The binder covered a mostly helical surface on a DUF6291 domain-containing protein from Oscillospiraceae. One side of the site offered proline, methionine and phenylalanine among charged neighbors, and the other was a helix mixing aliphatic and charged side chains. All the structures and binding outcomes described here came from computational prediction, with nothing measured.

Target sequence: MNNPKRGFVIYFDNYPMLLEMPPEQRGLLFTALIQYADGRWRGDVTDPEEILVRWPSMGPQAQMGFRFMASAVDRDTQRWLLRRQAGERRRQQAREEGQSSKIHGSTVPCARAEPPDNHYSTDLEQTRRLVERIRSGGEETHGAI

Starting binder, a three-helix minibinder of 63 residues: SDEEINEFFKEAKKLAKENGLSLAEVYAVLQKLFNKGMRKTKDQSEAMKYALDSFKKFLEEAR

Backbone model:
């Protein structure tokens, strides 16, 4: 794998929940999240419950933290994979076009995290779309004349 | 409130199964609703109740 994922994001919204657990439980949670996040982009795991069964010492509070934080890992991993795939496609296209050497010196991306995409509200919108999809699953049956 | 947390996720799994949703989808929705409940009440038990009640209402309205 030439371009591995190097980490995952912990969001500020997680802070109040983390305060509800002892430091050792936070350590278990953090380590389990690393396993899940690393396994997720590799395709080795897709269900957060597969990781939780490996961590019997996690109490219910830490398990809650894991389940909620795993959902953000899933979303961010999917977005990362799509961005990597698009970048690989762009580099392949440049090679096939006989590369004109117009790409000079700009080989290292900025160390800053990628800016949030224009999907800042996508989590909330995705949640609404999920609920709306269920709601609109009923057919419009205006068969009457 | 360990028991409350266990009951919360037991109910979440039940709702996922009954509505044909993956656990990942359900946890994502419940996380957002829980965070909203925490901002409103600053109490984890009330936030869990808020999140489940809100999610059930959405599911009923979607039927």

At the outset, the binder's first helix lay against target P60, M64 and F68, its second reached across to target T127 and L130, and its third ended by target I134. At each step, a script edited the best design so far, called the template, and the variant was compared with it.

## Step 1: A24P, Q44M

On the binder, A24 grazed target S71 and D74, while Q44 hydrogen-bonded to target Q61. Predicted binding was about the same, and the template stayed. In a shifted pose, P24 met target S71 and R75, and M44 lay against target P60, Q61 and M64. The added packing may have offset the lost hydrogen bond.

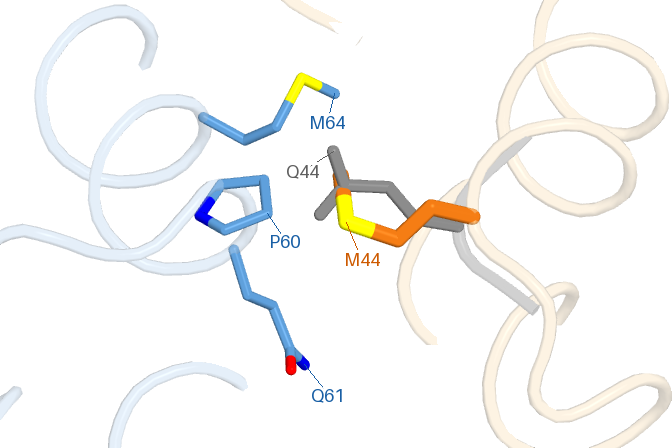
Q44M near target P60, Q61 and M64, with the old binder laid onto the new pose; in close-ups, old side chains are gray, new ones orange and target residues blue. In every panel, a dashed line is a polar contact in that particular model; only those that persist from model to model count as bonds in the text.

## Step 2: K13R, E61N

Binder K13 formed a salt bridge with target E49, close to the like-charged R67, and binder E61 only brushed target R135. The variant was predicted to bind worse. R13 kept the bridge, but the pose moved and binder Y27 lost its hydrogen bond to target R67. Preserving the charge at 13 may not have preserved the local geometry, though removing the acid at 61 could also have mattered.

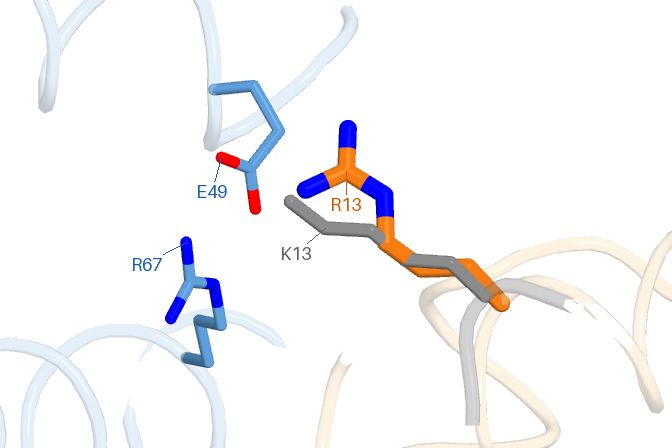
K13R beside target E49 and R67.

## Step 3: D2E, E61I

Binder D2 rested on target P60, and E61 was at the fringe of target R135. Predicted binding was much weaker. Yet E2 still touched P60, and I61 made a backbone hydrogen bond to R135, so the contacts did not explain the drop.

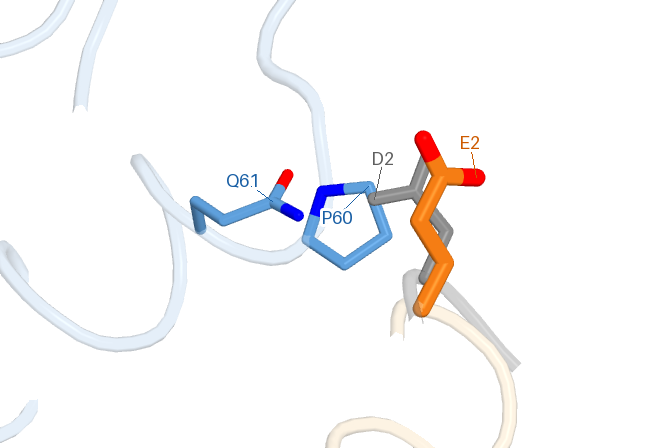
D2E with target P60 and Q61.

## Step 4: I5L, A24V, Q44M, L59T

Binder I5 sat against target P60, Q61 and M64, and Q44 bonded to Q61. A24 skimmed target S71 and D74, as L59 did target I134. The score hardly moved, so the template was retained. L5 and M44 both reached P60 and M64, V24 met target S71 and R75, and T59 had no steady partner. The shifted pose broke binder K13's salt bridge, perhaps canceling any packing gains.

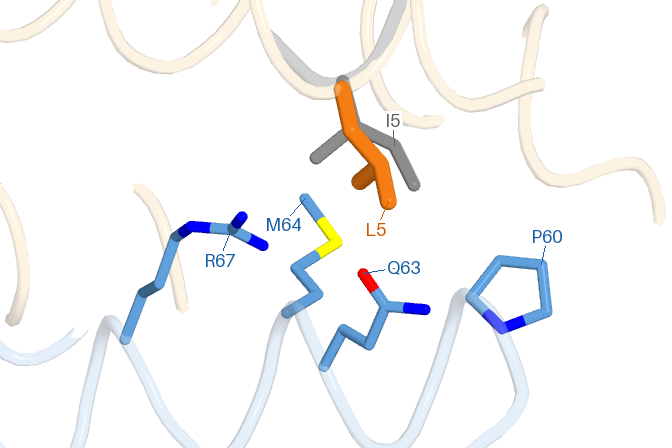
I5L among target P60, Q63, M64 and R67, with the old binder laid onto the new pose.

## Step 5: K13M, A28M, F34L, E61L

Binder K13 paired with target E49, and F34 covered target M64 and F68. A28 and E61 lightly touched target S71 and R135, respectively. Together, the edits were predicted to diminish binding sharply. M28 reached target R75 and Q126, but M13 could not form a salt bridge and the smaller L34 lost M64. Those losses probably outweighed the new contacts.

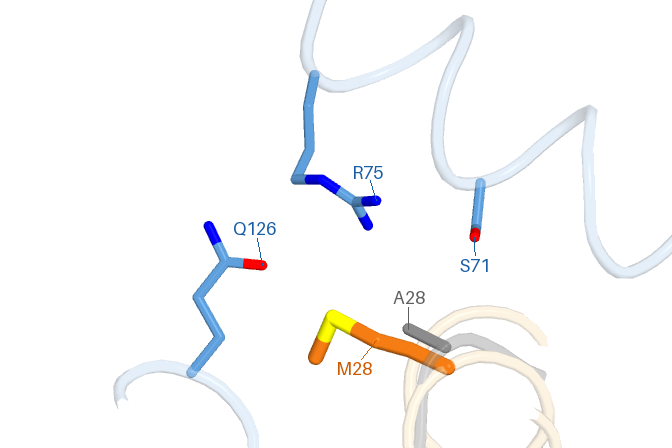
A28M near target S71, R75 and Q126.

## Step 6: D2S, N6D, L23M, E61Y

Binder D2 and N6 both leaned on target P60, while L23 brushed target E49 and E61 brushed target R135. This variant was far inferior by the score. S2 kept P60 and Y61 stayed peripheral, but D6 and M23 held no steady contacts. The unedited K13 also lost its bridge to E49, a possible contributor.

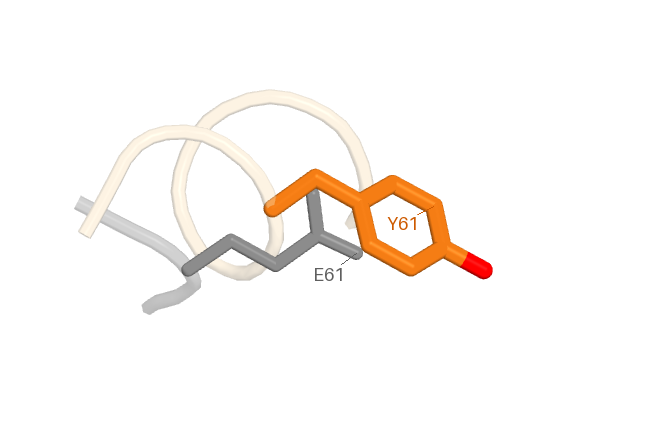
E61Y, with no target residue close enough to draw.

## Step 7: E25Q, Y27L, K32Q, F58G

Binder E25 touched target L130 and paired with R133, while K32 paired with target D123. Y27 lay on target P48 and R67 and hydrogen-bonded to E49 and R67; F58 grazed target V131. Predicted binding fell steeply. Both salt bridges vanished in a shifted pose, though Q25 bonded to target Q126, and L27 touched only target S71. Leucine lacks tyrosine's ring and hydroxyl, and glycine at 58 may also have loosened the helix.

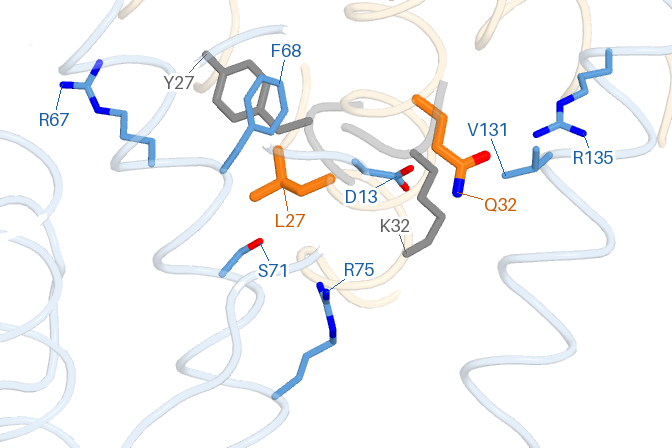
K32Q and Y27L with target D13, R67, F68, S71, R75, V131 and R135.

## Step 8: A24P, F34Y, K36I, S54N

Binder A24 skimmed target S71 and D74, F34 covered target M64 and F68, and neither K36 nor S54 had a steady partner. The variant was predicted to bind better and became the template, carrying all four edits forward.

P24 settled against target P48 and D74, Y34 kept both partners, I36 met target D123 and L124, and N54 brushed L124. Binder L33 also gained target T127. Broader nonpolar packing was a plausible cause, but no single edit could be credited, and A24P had been part of a neutral result in step 1.

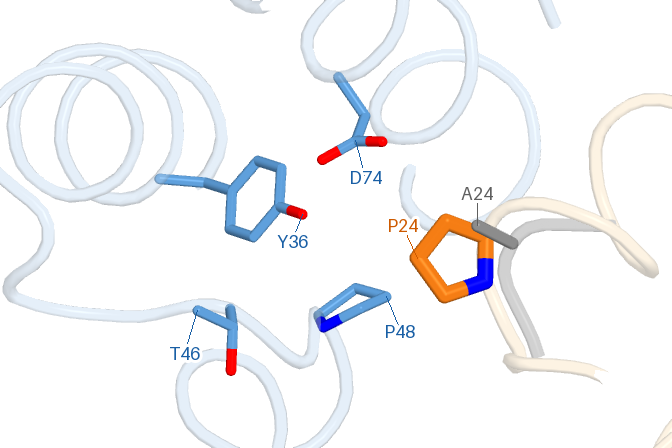
A24P near target Y36, T46, P48 and D74.

## Step 9: A28G, L30A

Binder A28 and L30 made only glancing contact with target S71 and F68, respectively. Predicted binding was essentially unchanged, and neither edit was kept. G28 and A30 remained marginal, while binder P24 gained a backbone hydrogen bond to S71. Apparently neither original side chain bore much of the interface.

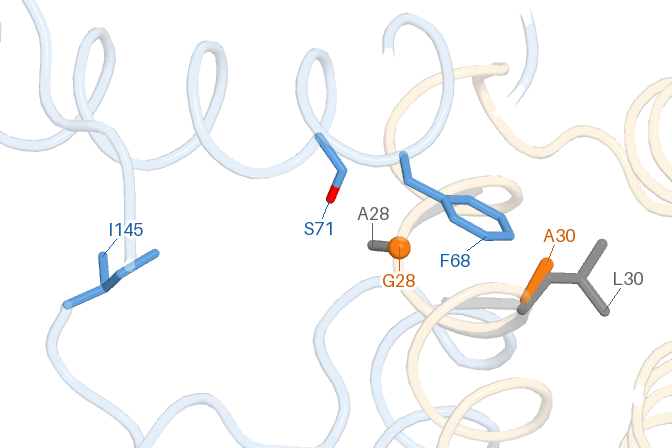
A28G and L30A with target F68, S71 and I145.

## Step 10: N6W, Y27Q, V29M, R39Y

Binder N6 touched target P60, and Y27 engaged target P48, E49 and R67. V29 nestled against target L130 and V131, and R39 paired with target D123. The set was predicted to bind far worse. As the pose moved, W6 and Y39 found no steady partners, Q27 turned to target S71, and M29 kept only L130. Losing the tyrosine's network and a salt bridge together probably hurt.

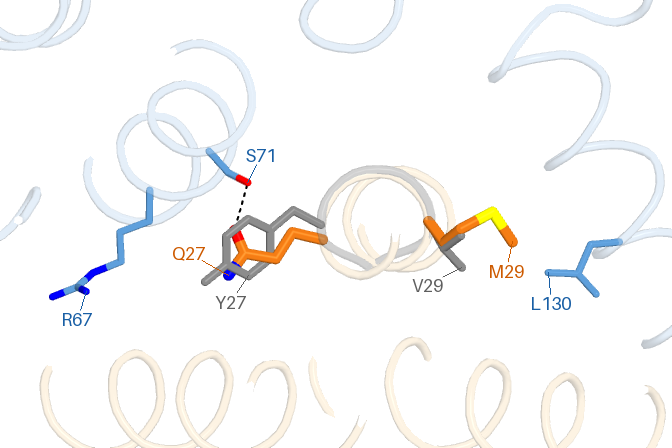
Y27Q and V29M near target R67, S71 and L130, with the old binder laid onto the new pose.

## Step 11: N19D, L23E, K32E, F58R

Binder N19 brushed target R135, L23 brushed target D47 and E49, and K32 lay on target L130. F58 by now sat among target L124, T127, R128 and V131. Much weaker binding was predicted. D19 and E23 lacked steady contacts, E32 paired with R135, and R58 moved to target I134 and G137 in an altered pose. Pulling the ring from its niche and putting an acid near two target acids were both plausible costs.

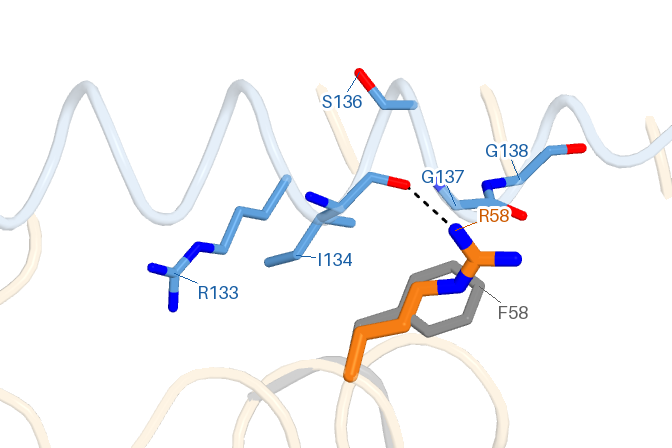
F58R by target R133, I134, S136, G137 and G138, with the old binder laid onto the new pose.

## Step 12: F55Y, E61Q

Binder F55 pressed on target V131, and E61 just reached target R128. The pair proved inferior by the score. Y55 and Q61 kept those contacts, but binder L21 lost target I134 and V29 lost target L130. The added hydroxyl may have disturbed nonpolar packing, or the neutral amide may have given up attraction to the arginine.

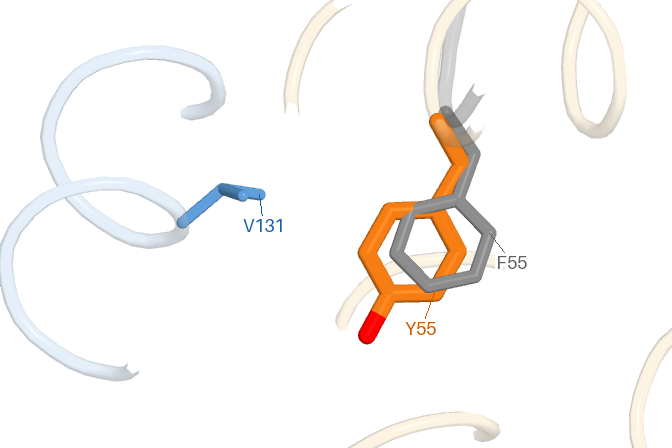
F55Y against target V131.

## Step 13: K13Y, Y34E, Q44L, L59M

Binder K13 paired with target E49, Y34 covered target M64 and F68, Q44 bonded to target Q61, and L59 touched target V131 and R135. The variant was predicted to bind much worse. No reliable pose emerged, so its contacts were unknown. Placing a charge against M64 and F68 while removing a salt bridge was a likely problem.

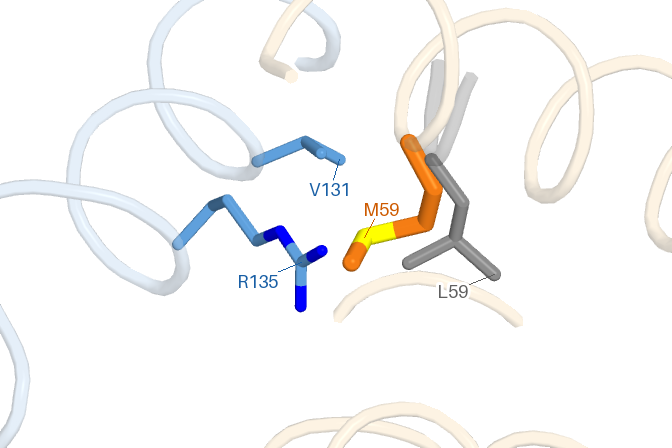
L59M with target V131 and R135.

## Step 14: A28G, A62S

Binder A28 grazed target S71, while A62 rested on target E132 and R135. These edits were predicted to boost binding, and both entered the template. G28 still only grazed S71, whereas S62 kept E132 and hydrogen-bonded to R135. A small hydroxyl suits this charged edge, making serine the likelier contributor, although it was never tested alone.

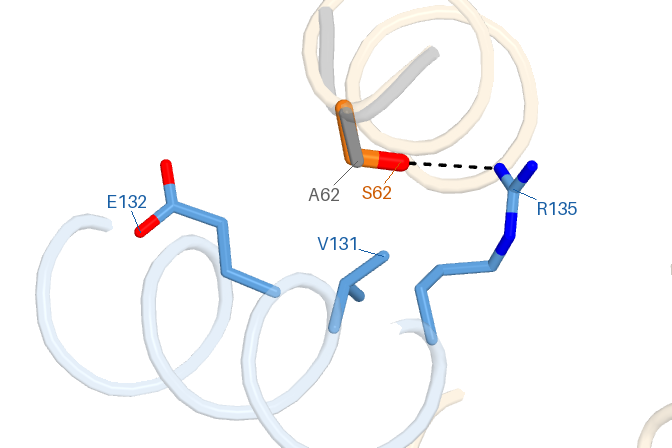
A62S beside target V131, E132 and R135.

## Step 15: L21V, Q31R, Y34F, L59M

Binder L21 lay on target I134 and R135, and L59 touched R135 and bonded to it through the backbone. Q31 bonded to target N14 and shared target F68 with Y34, which also covered M64. Predicted binding came out weaker. F34 kept its partners, but V21 lost R135 and M59 lost the backbone bond. R31 traded N14 for target S71 and approached target R75, where repulsion may have added to the cost.

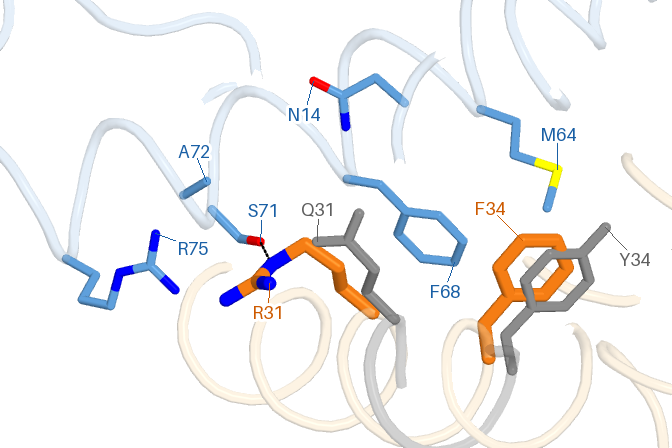
Q31R and Y34F among target N14, M64, F68, S71, A72 and R75.

## Step 16: D2V, L21I

Binder D2 touched target P60, and the loop residue L21 spanned target I134 and R135. The result was far inferior by the score. V2 kept P60, while I21, like valine before it, reached only I134. A beta-branched side chain may fit this loop poorly, but one lost contact hardly explained so large a drop.

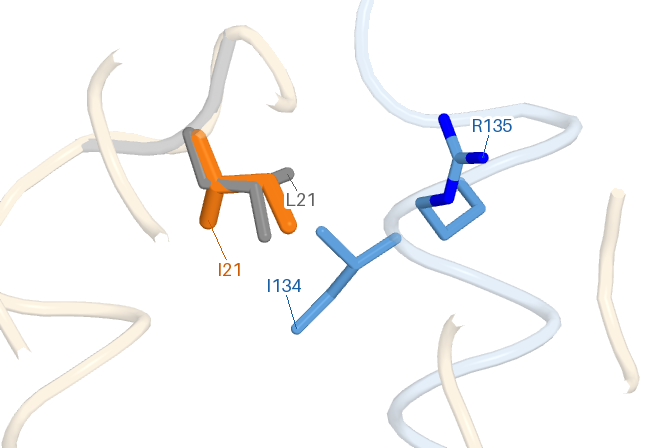
L21I next to target I134 and R135.

## Step 17: I5S, L21E, N35F, F58I

Binder I5 sat on target P60, Q61 and M64, L21 on target I134 and R135, and F58 among target L124, T127, R128 and V131. N35 brushed target D13. The edits were predicted to diminish binding greatly, and the complex could not be modeled with confidence. Shrinking or adding polarity to three nonpolar anchors probably weakened both sides of the interface.

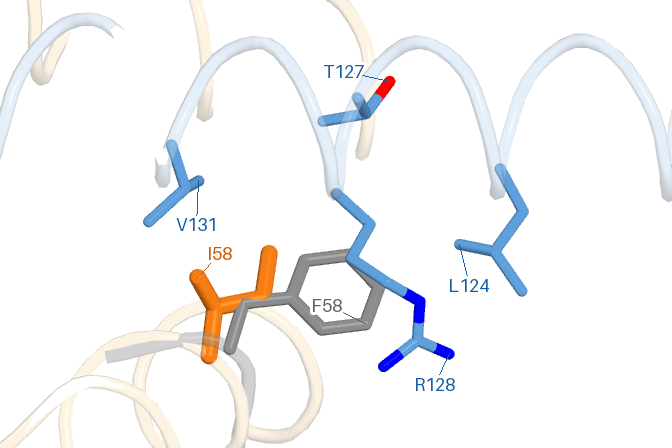
F58I near target L124, T127, R128 and V131, with the variant laid onto the earlier design's pose.

## Step 18: K40Q, E46K

Neither binder K40 nor E46 held a steady target contact. Predicted binding stayed level, and the template stood. Q40 and K46 were just as unengaged, which probably explained why even a charge reversal was tolerated.

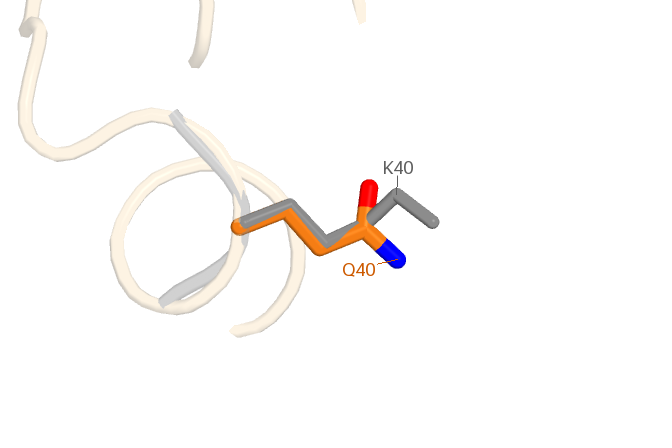
K40Q, with no target residue near enough to show.

## Step 19: N6F, E25L, G28P, Y34K

Binder N6 touched target P60, E25 touched target I134, G28 skimmed target S71, and Y34 covered target M64 and F68. Predicted binding was far weaker, with no dependable pose to inspect. Proline may have distorted the second helix, and lysine again put a charge on the nonpolar patch.

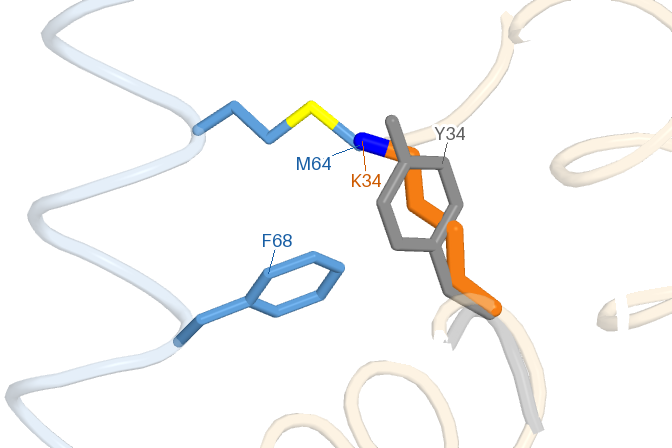
Y34K by target M64 and F68, with the variant laid onto the earlier design's pose.

## The resulting design

The best design overall was the template from step 14, carrying A24P, A28G, F34Y, K36I, S54N and A62S. It had a confidently modeled interface and was predicted to bind far better than the start.

Final sequence: SDEEINEFFKEAKKLAKENGLSLPEVYGVLQKLYNIGMRKTKDQSEAMKYALDNFKKFLEESR

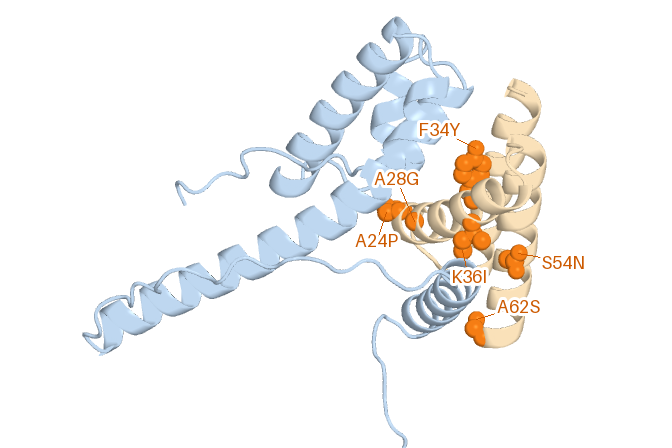
The whole final complex, with the target pale blue, the binder pale orange and side chains that differ from the start as orange spheres.

Because the edits came in groups, individual preferences remained inferences. The predictions favored nonpolar cover for two target patches. Around target P60, M64 and F68, that meant binder I5, F8, F9, M48 and an aromatic ring at 34. Along the target helix from L124 to I134, it meant binder L21, V29, L33, I36, F55 and F58. Between them, binder P24 and Y27 met target P48, with the tyrosine also bonding to E49.

At the edges, the predictions favored complementary polar groups on the binder: K13 for target E49, Q31 for target N14, R39 for target D123, and S62 for target R135. Binder E61 ended up paired with target R128, and every variant replacing it had scored worse.

The predictions argued against charges at binder positions 34 and 58, losing the tyrosine at 27, beta-branching at 21, arginine at 31 near target R75, and proline in mid-helix at 28. They left the most freedom at binder positions with little or no target contact, such as 30, 40 and 46.